The site addressed here, on a STAS/SEC14 domain-containing protein from Chloroflexota, poses a mixed chemical problem. Its helices place nonpolar side chains beside charged ones, next to a loop rich in serine. A binder, in this case a nanobody, has to cover the greasy surface without stranding polar groups away from water. All structures and binding outcomes described here are computed, and none is measured.

Target sequence: MPVTLELIENGRVLSVTFIDPWAMSDALSLFPELERIYNAAERPIHALIDARQSKLPSSGALRARESPAFKHPMSGHMAVVGAASVVRAVAETVFRLARFQRVTFFDTYEEGLAFLRTLLAQEAEASADSQATMNS

Starting nanobody sequence: QVQLQESGGGLVQAGGSLRLSCKASGILLSLALTTWYRQAPGKERELVALILDNGRTYTVDSVKGRFTISRDNVQNTVYLEMNNLKPEDTAVYYCNAESAATGDDYWGQGTQVTVSS

Predicted starting complex, target first:
């Protein structure tokens, strides 16, 4: 499976891993599953995009702009890790065409995951504050 | 109705230069991701250089400093300027354009570049 999905962090982060060689059709085939995951979500689900072993697909990269990860109301922030310079350049074009701004690039997997964990901690604090207000 | 026509290939001595052209009709290359690929006999097609719709460019390491991609928006043409050519650059060179507007991509028929020692 050259493109794989895994829910991590208790279902709050979608880990997507690209291993070369992969085709755009491999990524497009995951869109229905992404849609189902987001439709069932109660809170935004963040994404960790592992591009450490990825090259560009041979064609069709701009089709990625229709991904539920950019369009769905329950999509959260996207952390992209280890993207080579050409992969990042094309990805930035995809994000611009999709009007998607909730993305940060990191050199390492550990940095990207730590960033998403910080977002999850902030969300948990905000929920706790809201519950405390209701109880008071 | 979209057509990409490559030209400028041919036979050249090692150390020589060629300029490839990819002229488009039915698609605006200023609103496309345009990529030059090459394919040598018995090898897989490989990316050589690309130019984004905003004009930024990328060239693979094996040709960096020797090949330059550029675009003329008035002529609706993308170029690949190839200098200091080596026998390993021998291949059929293909132009691909992927429309930002539709997501469809299109290929030219290719142009042969042959570099003799």
């Amino acid at each position: 499976m050259p493109v794989t999905l895994e829910l991590i962090e208790n279902g709050r982060v979608l880990s997507v891993t690209f291993i070369d060689p992969w085709a755009m059709s491999d990524a497009l085939s995951l869109f229905p599953e992404l849609e189902r995951i987001y439709n069932a979500a109660e809170r935004p689900i963040h994404a960790l995009i592992d591009a450490r072993q990825s090259k560009l697909p041979s064609s069709g990269a701009l089709r990625a702009r229709e991904s539920p990860a950019f369009k769905h109301p329950m999509s959260g922030h996207m952390a992209v890790v280890g993207a080579a310079s050409v992969v990042r350049a094309v990805a930035e074009t995809v994000f611009r065409l999709a009007r998607f701004q909730r993305v940060t690039f990191f050199d390492t997997y550990e940095e990207g995951l730590a960033f998403l964990r910080t977002l999850l901690a902030q969300e948990a604090e905000a929920s706790a504050d809201s519950q405390a207000t209701m109880n008071s | 109705q979209v057509q990409l026509q490559e030209s400028g290939g041919g036979l050249v001595q090692a150390g020589g230069s060629l300029r490839l052209s990819c002229k488009a009709s039915g698609i605006l290359l200023s609103l496309a991701l345009t990529t030059w690929y090459r394919q040598a006999p018995g090898k897989e097609r490989e990316l050589v250089a690309l130019i984004l719709d905003n004009g930024r460019t990328y060239t693979v390491d094996s040709v960096k400093g020797r090949f330059t991609i550029s675009r003329d928006n008035v002529q609706n043409t993308v170029y690949l300027e190839m200098n200091n050519l080596k026998p390993e650059d021998t291949a059929v060179y293909y132009c691909n354009a992927e429309s930002a507007a539709t997501g469809d991509d299109y290929w030219g028929q290719g142009t042969q570049v042959t570099v003799s020692s």

Numbering runs sequentially along each chain and follows no antibody scheme. Every change is made in the nanobody, and each design is compared with the working design, the best so far, which is initially the starting sequence.

The first design is Leu33Pro/Asn96Ser. Leu33 in CDR1 rests against target Leu62 and Val90, while Asn96 in CDR3 only grazes target Ser59. The pair is expected to make little difference and is not kept. Pro33 retains the Leu62 contact alone, and Ser96 has no steady partner. A smaller nonpolar residue thus appears tolerable at position 33.

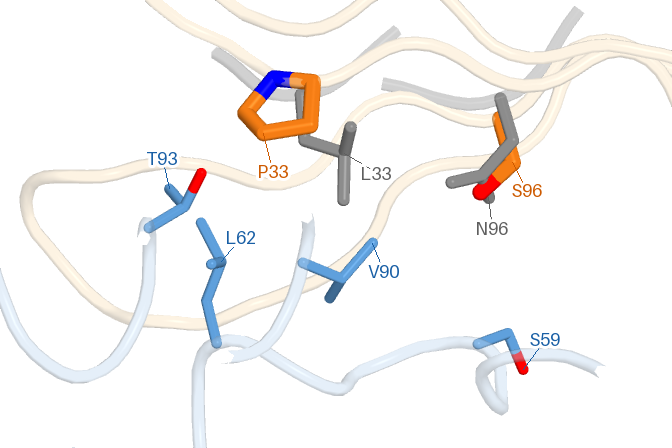
Leu33Pro/Asn96Ser is shown near target Ser59, Leu62 and Val90, with old side chains gray, new ones orange and target residues blue. In every panel, a dashed line is a polar contact in that particular model; some don't hold up in repeat predictions, and the text doesn't count them.

Leu50Met/Asp53Tyr alters CDR2, where Leu50 contacts target Val86 and Asp53 forms a salt bridge with target Arg96. These changes are expected to hurt binding badly and are dropped. No reliable bound arrangement emerges. Tyrosine cannot supply the charge for the salt bridge, a plausible cause, but the methionine may also contribute.

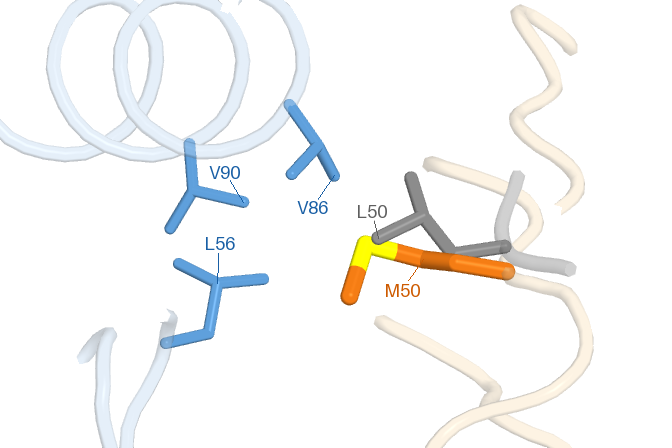
Leu50Met is shown with target Leu56, Val86 and Val90.

Leu33Arg/Asp105Glu replaces the leucine lying against target Leu62 and Val90, along with a CDR3 aspartate that brushes target Ser59. It is expected to hurt considerably and is set aside. Arg33 hydrogen-bonds to the target's Ser58 backbone, which nanobody Tyr37 no longer does, and keeps Val90 but loses Leu62. Glu105 hydrogen-bonds to target Ser59 and the Gly60 backbone. A positive charge on a nonpolar patch may cost more than these bonds return.

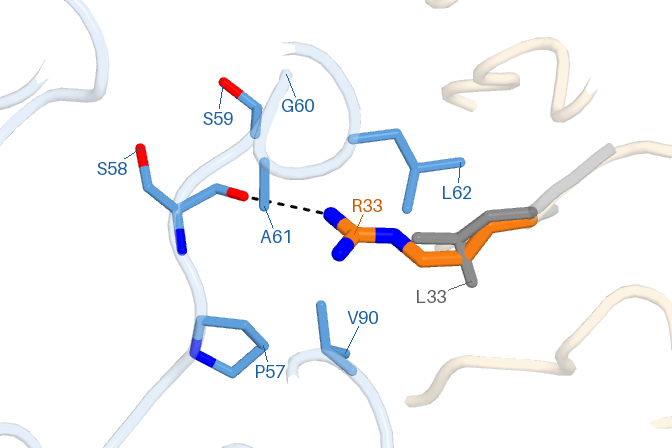
Leu33Arg is shown with target residues Pro57 through Leu62 and Val90.

In Leu52Tyr/Asp105Tyr, aromatic rings replace CDR2 Leu52, which sits against target Ala89, and Asp105, at the edge of target Ser59. The combination is expected to hurt severely and is discarded. The complex cannot be modelled with confidence, so no contacts are available to implicate either ring.

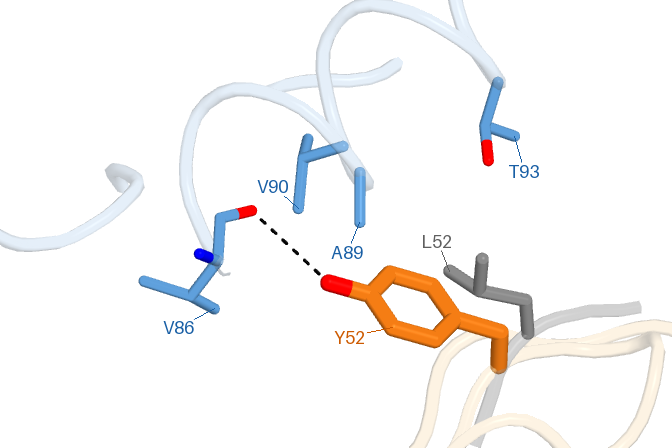
Leu52Tyr is shown with target Val86, Ala89, Val90 and Thr93.

Tyr58Phe removes the hydroxyl from a CDR2 ring that leans on target Val86. Predicted binding is about the same, and the working design stands. Phe58 keeps the Val86 contact, suggesting that the ring does the work here.

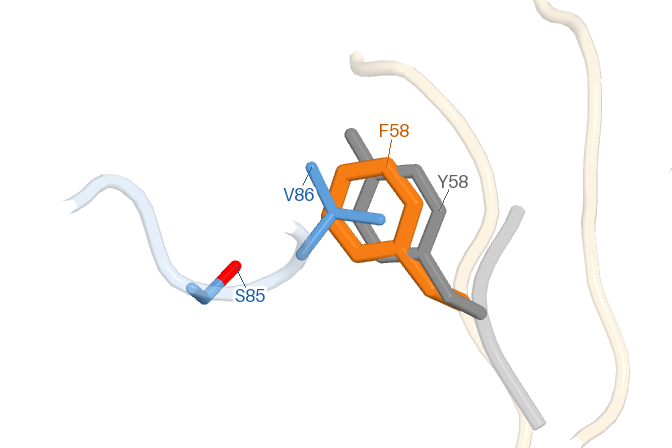
Tyr58Phe is shown with target Ser85 and Val86.

Asn54Asp/Asp105Glu changes a CDR2 residue with no steady target contact and the aspartate that skims target Ser59. This design is expected to help, and it becomes the working design. Asp54 still has no partner, whereas the longer Glu105 lies against Ser59 and hydrogen-bonds to it. Either that reach or the added negative charge near an arginine-bearing site could matter, and the two are not separated.

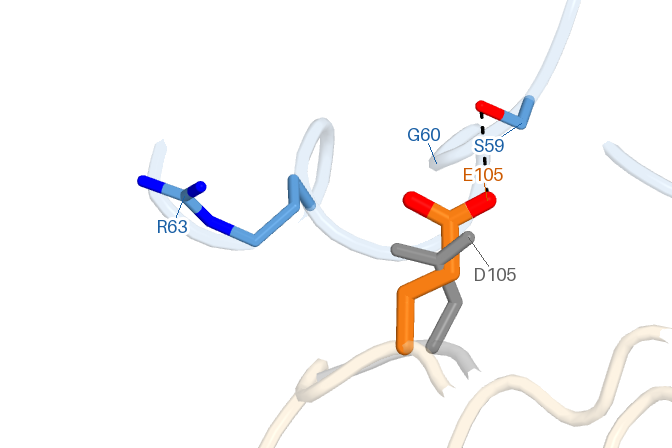
Asp105Glu is shown with target Ser59, Gly60 and Arg63.

Leu50Trp/Thr102Ile follows. In the working design, Leu50 lightly touches target Leu56, Val86 and Val90, and CDR3 Thr102 grazes target Arg65. The changes are expected to hurt a great deal and are not adopted. Trp50 presses on Val86 and Val90, while Ile102 stays peripheral. Added contact does not explain the loss, though the large indole may crowd the interface.

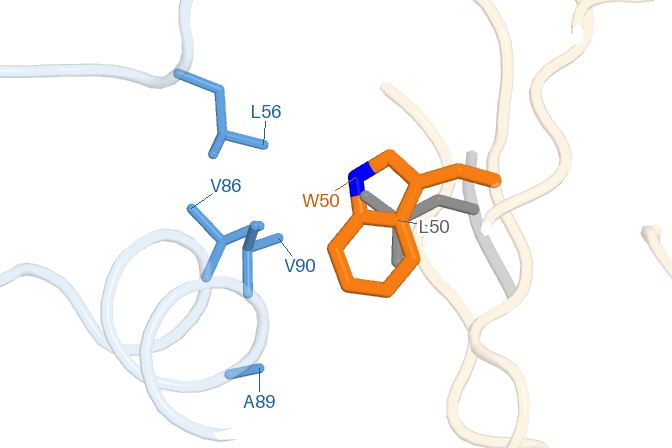
Leu50Trp is shown with target Leu56, Val86, Ala89 and Val90.

Asp53Asn swaps the carboxylate paired with target Arg96 for a neutral amide of similar size. On its own it is expected to hurt sharply, so Asp53 stays. The salt bridge disappears, and Asn53 merely brushes target Thr93. Because the shape hardly changes, the negative charge is probably what this position provides.

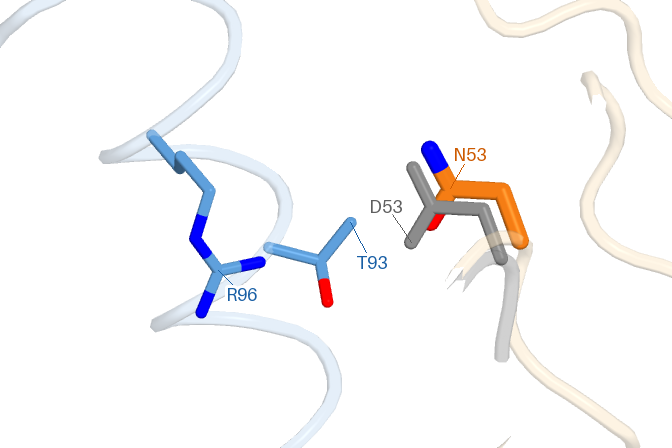
Asp53Asn is shown with target Thr93 and Arg96.

Glu98Ser/Thr102Phe alters CDR3. Glu98 lies over target Gly60 and Leu62 and hydrogen-bonds to the backbone of target Ala61, Leu62 and Arg63, while Thr102 is marginal to target Arg65. The pair is expected to hurt substantially and is rejected. Ser98 only just reaches Leu62, and Phe102 gains nothing. Serine is likely too short to hold the backbone, although the phenylalanine's share is unknown.

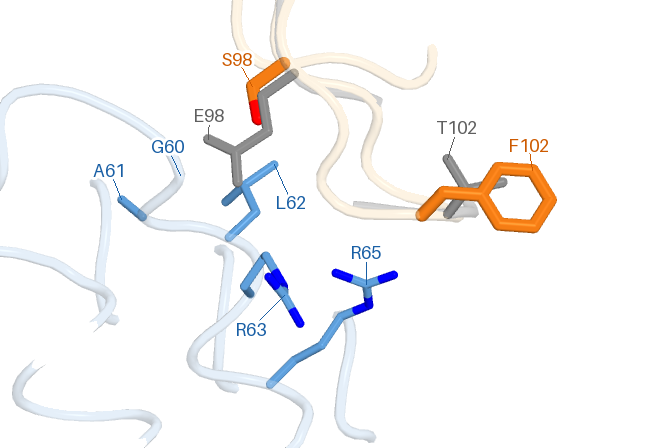
Glu98Ser/Thr102Phe is shown with target Gly60 through Arg63 and Arg65.

Ala100Asn enlarges a CDR3 residue that touches target Leu97 and hydrogen-bonds through its backbone to target Arg65. The change is expected to help and is carried forward. Asn100 makes the same contacts, so they do not explain the gain. A closer fit or a steadier CDR3 loop is possible.

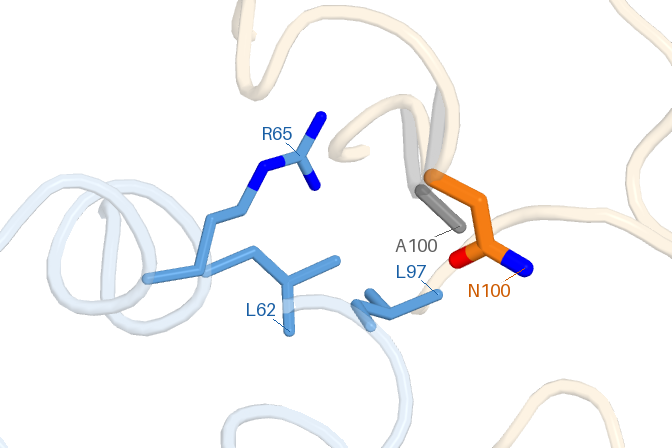
Ala100Asn is shown with target Leu62, Arg65 and Leu97.

Leu52Tyr, made alone, replaces the leucine against target Ala89. It is expected to hurt markedly, and the leucine is retained. Tyr52 contacts target Ala89 and Thr93 and hydrogen-bonds to the Ala89 backbone. However, nanobody Arg56 loses its salt bridge with target Glu92 and ends up near the like-charged target Arg96. The larger ring appears to disturb the neighboring charge pairing.

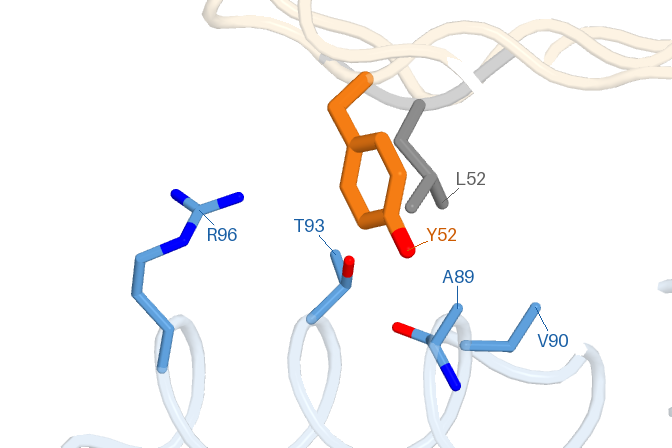
Leu52Tyr is shown with target Ala89, Val90, Thr93 and Arg96.

Ser99Thr/Asn100Ser changes adjacent CDR3 residues whose backbones both hydrogen-bond to target Arg65, with Asn100 also touching target Leu97. This design is expected to hurt and is not kept. Ser100 preserves those contacts, but Thr99 loses its hydrogen bond. Branching at position 99 may distort the loop, or the smaller residue at 100 may fit less well.

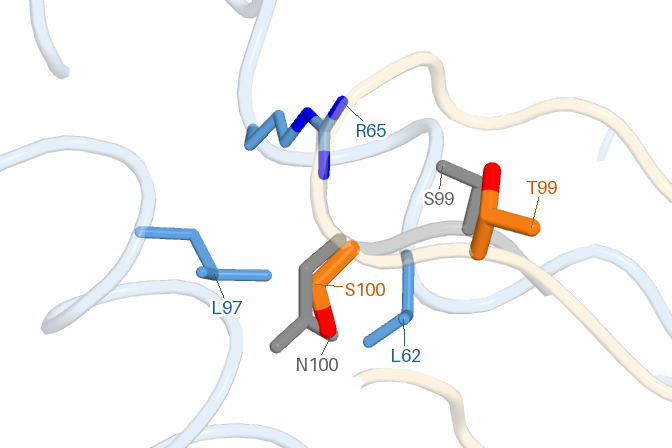
Ser99Thr/Asn100Ser is shown with target Leu62, Arg65 and Leu97.

Asn100Thr/Glu105Asp replaces the asparagine beside target Arg65 and Leu97 and shortens the glutamate that engages target Ser59 and Gly60. It is expected neither to help nor to hurt appreciably, leaving the working design as it is. Thr100 adds contact with target Leu62, and Asp105 gives up the Ser59 hydrogen bond. These effects may cancel, or both may be minor.

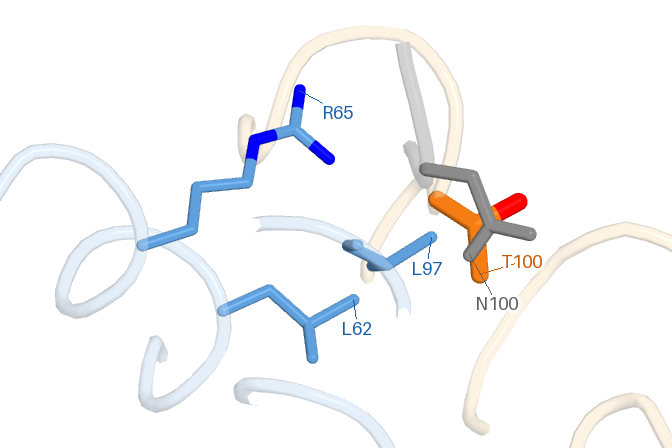
Asn100Thr is shown with target Leu62, Arg65 and Leu97.

Asn100Ala/Gly103Ala restores alanine beside target Arg65 and Leu97 and adds a methyl to a CDR3 glycine that skirts target Arg63 and Arg65. The changes are expected to hurt and are dropped. Ala100 keeps the same partners, and Ala103 now rests on Arg63. The result agrees with the earlier preference for asparagine over alanine, though losing glycine's flexibility could also matter.

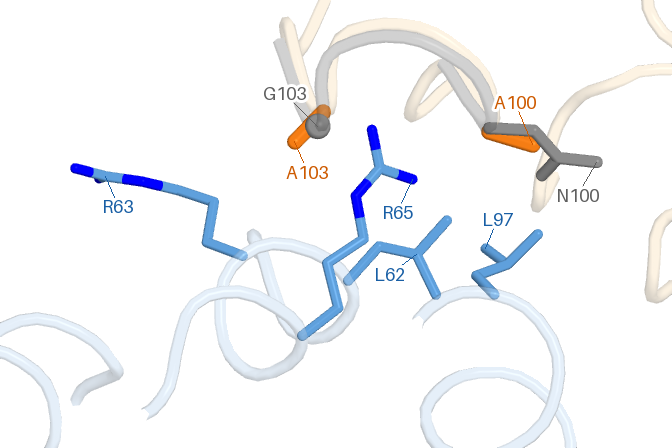
Asn100Ala/Gly103Ala is shown with target Leu62, Arg63, Arg65 and Leu97.

Tyr58Phe/Glu105Asp alters the ring on target Val86 and the glutamate on target Ser59 and Gly60. Together they are expected to help, and both enter the working design. Phe58 now reaches target Leu56 as well, while Asp105 retreats to slight contact. Nanobody Leu33 and Leu47 gain target Val90 and Pro57, respectively, and nanobody Tyr37 loses its hydrogen bond to the target's Ser58 backbone. Broader nonpolar contact may explain the gain, but each change appeared earlier in a neutral design, so neither earns sole credit.

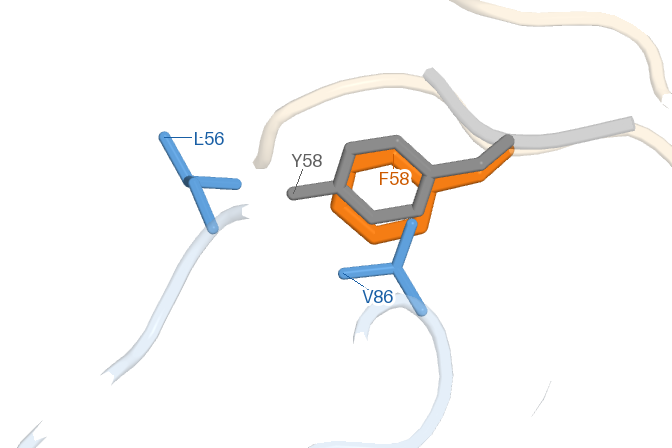
Tyr58Phe is shown with target Leu56 and Val86.

Leu31Gln makes a CDR1 residue polar at a position with no steady target contact. Binding is expected to be essentially unchanged, and the change is not taken up. Gln31 also finds no partner, as would suit a position outside the interface.

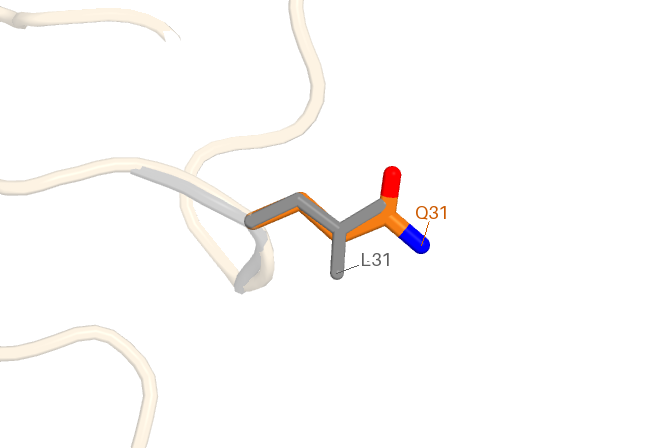
Leu31Gln is shown with no target residue close enough to draw.

Asp53Trp/Ala101Glu replaces the salt-bridge partner of target Arg96 and a CDR3 alanine whose backbone hydrogen-bonds to target Arg65. The design is expected to hurt heavily and is discarded. Glu101 keeps the backbone bond, and Trp53 lies against target Thr93 and Arg96, but the nanobody's contacts through Leu33 to Val90, Leu47 to Pro57 and Phe58 to Leu56 are lost. As with Asp53Asn, the missing charge is the likely problem.

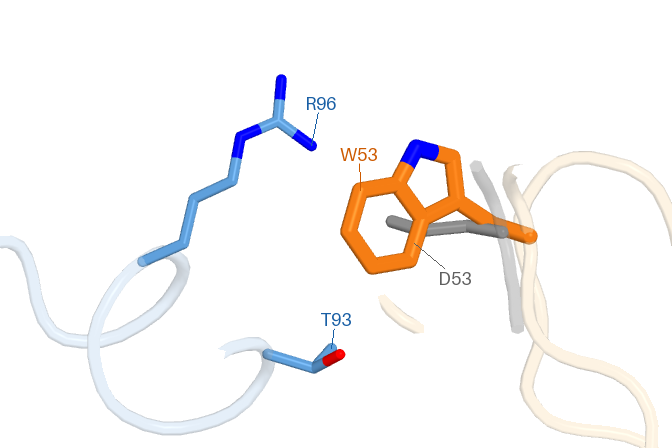
Asp53Trp is shown with target Thr93 and Arg96.

Glu98Tyr replaces the glutamate that hydrogen-bonds to the backbone of target Gly60, Ala61 and Leu62. It is expected to hurt greatly, and Glu98 remains. Tyr98 spreads across target Ser59 through Leu62 but keeps a hydrogen bond only to Gly60. A carboxylate can accept hydrogen bonds from successive backbone NH groups, and a ring apparently cannot make up for that with surface contact.

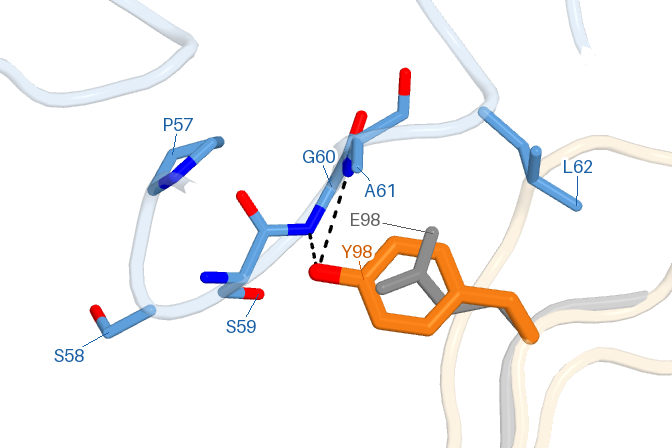
Glu98Tyr is shown with target Pro57 through Leu62.

The best design overall is the one produced by Tyr58Phe/Glu105Asp. It differs from the start by Asn54Asp/Tyr58Phe/Ala100Asn, since position 105 has returned to aspartate. It is predicted to bind far better than the starting nanobody, and its interface is modelled with confidence.

Final nanobody sequence: QVQLQESGGGLVQAGGSLRLSCKASGILLSLALTTWYRQAPGKERELVALILDDGRTFTVDSVKGRFTISRDNVQNTVYLEMNNLKPEDTAVYYCNAESNATGDDYWGQGTQVTVSS

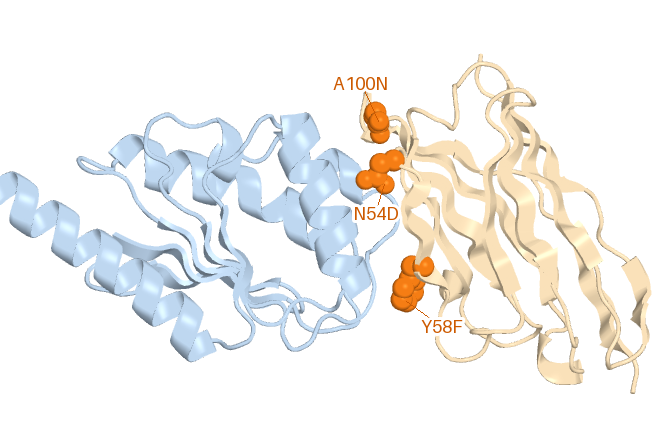
The final complex is shown with the target pale blue, the nanobody pale orange and the side chains that differ from the start as orange spheres.

For this target, the predictions favor a nonpolar surface held by well-placed charges. On the nanobody, Asp53 pairs with target Arg96, and Glu98 grips the target backbone from Gly60 to Leu62. Both call for a carboxylate, as every design replacing either is expected to hurt greatly. Nanobody Arg56 supplies the positive partner for target Glu92, though it is never changed directly.

The nonpolar surface comes from nanobody Leu33, Leu47, Leu50, Leu52, Phe58 and Val60, which cover target Leu56, Pro57, Leu62, Val86, Ala89 and Val90. The predictions favor leucine at position 52 and a plain aromatic ring at 58, the latter in combination with Asp105. In CDR3, the backbone at positions 100 and 101 meets target Arg65, and asparagine is preferred to alanine at 100. Position 105 accommodates either acid, and Asp54 is retained without a direct contact.

The predictions argue against tyrosine at position 52 and, less firmly because other changes accompany them, against arginine at 33 and methionine or tryptophan at 50. Extra contact from a bulky side chain is not expected to repay a lost salt bridge or the lost hold on the target's backbone.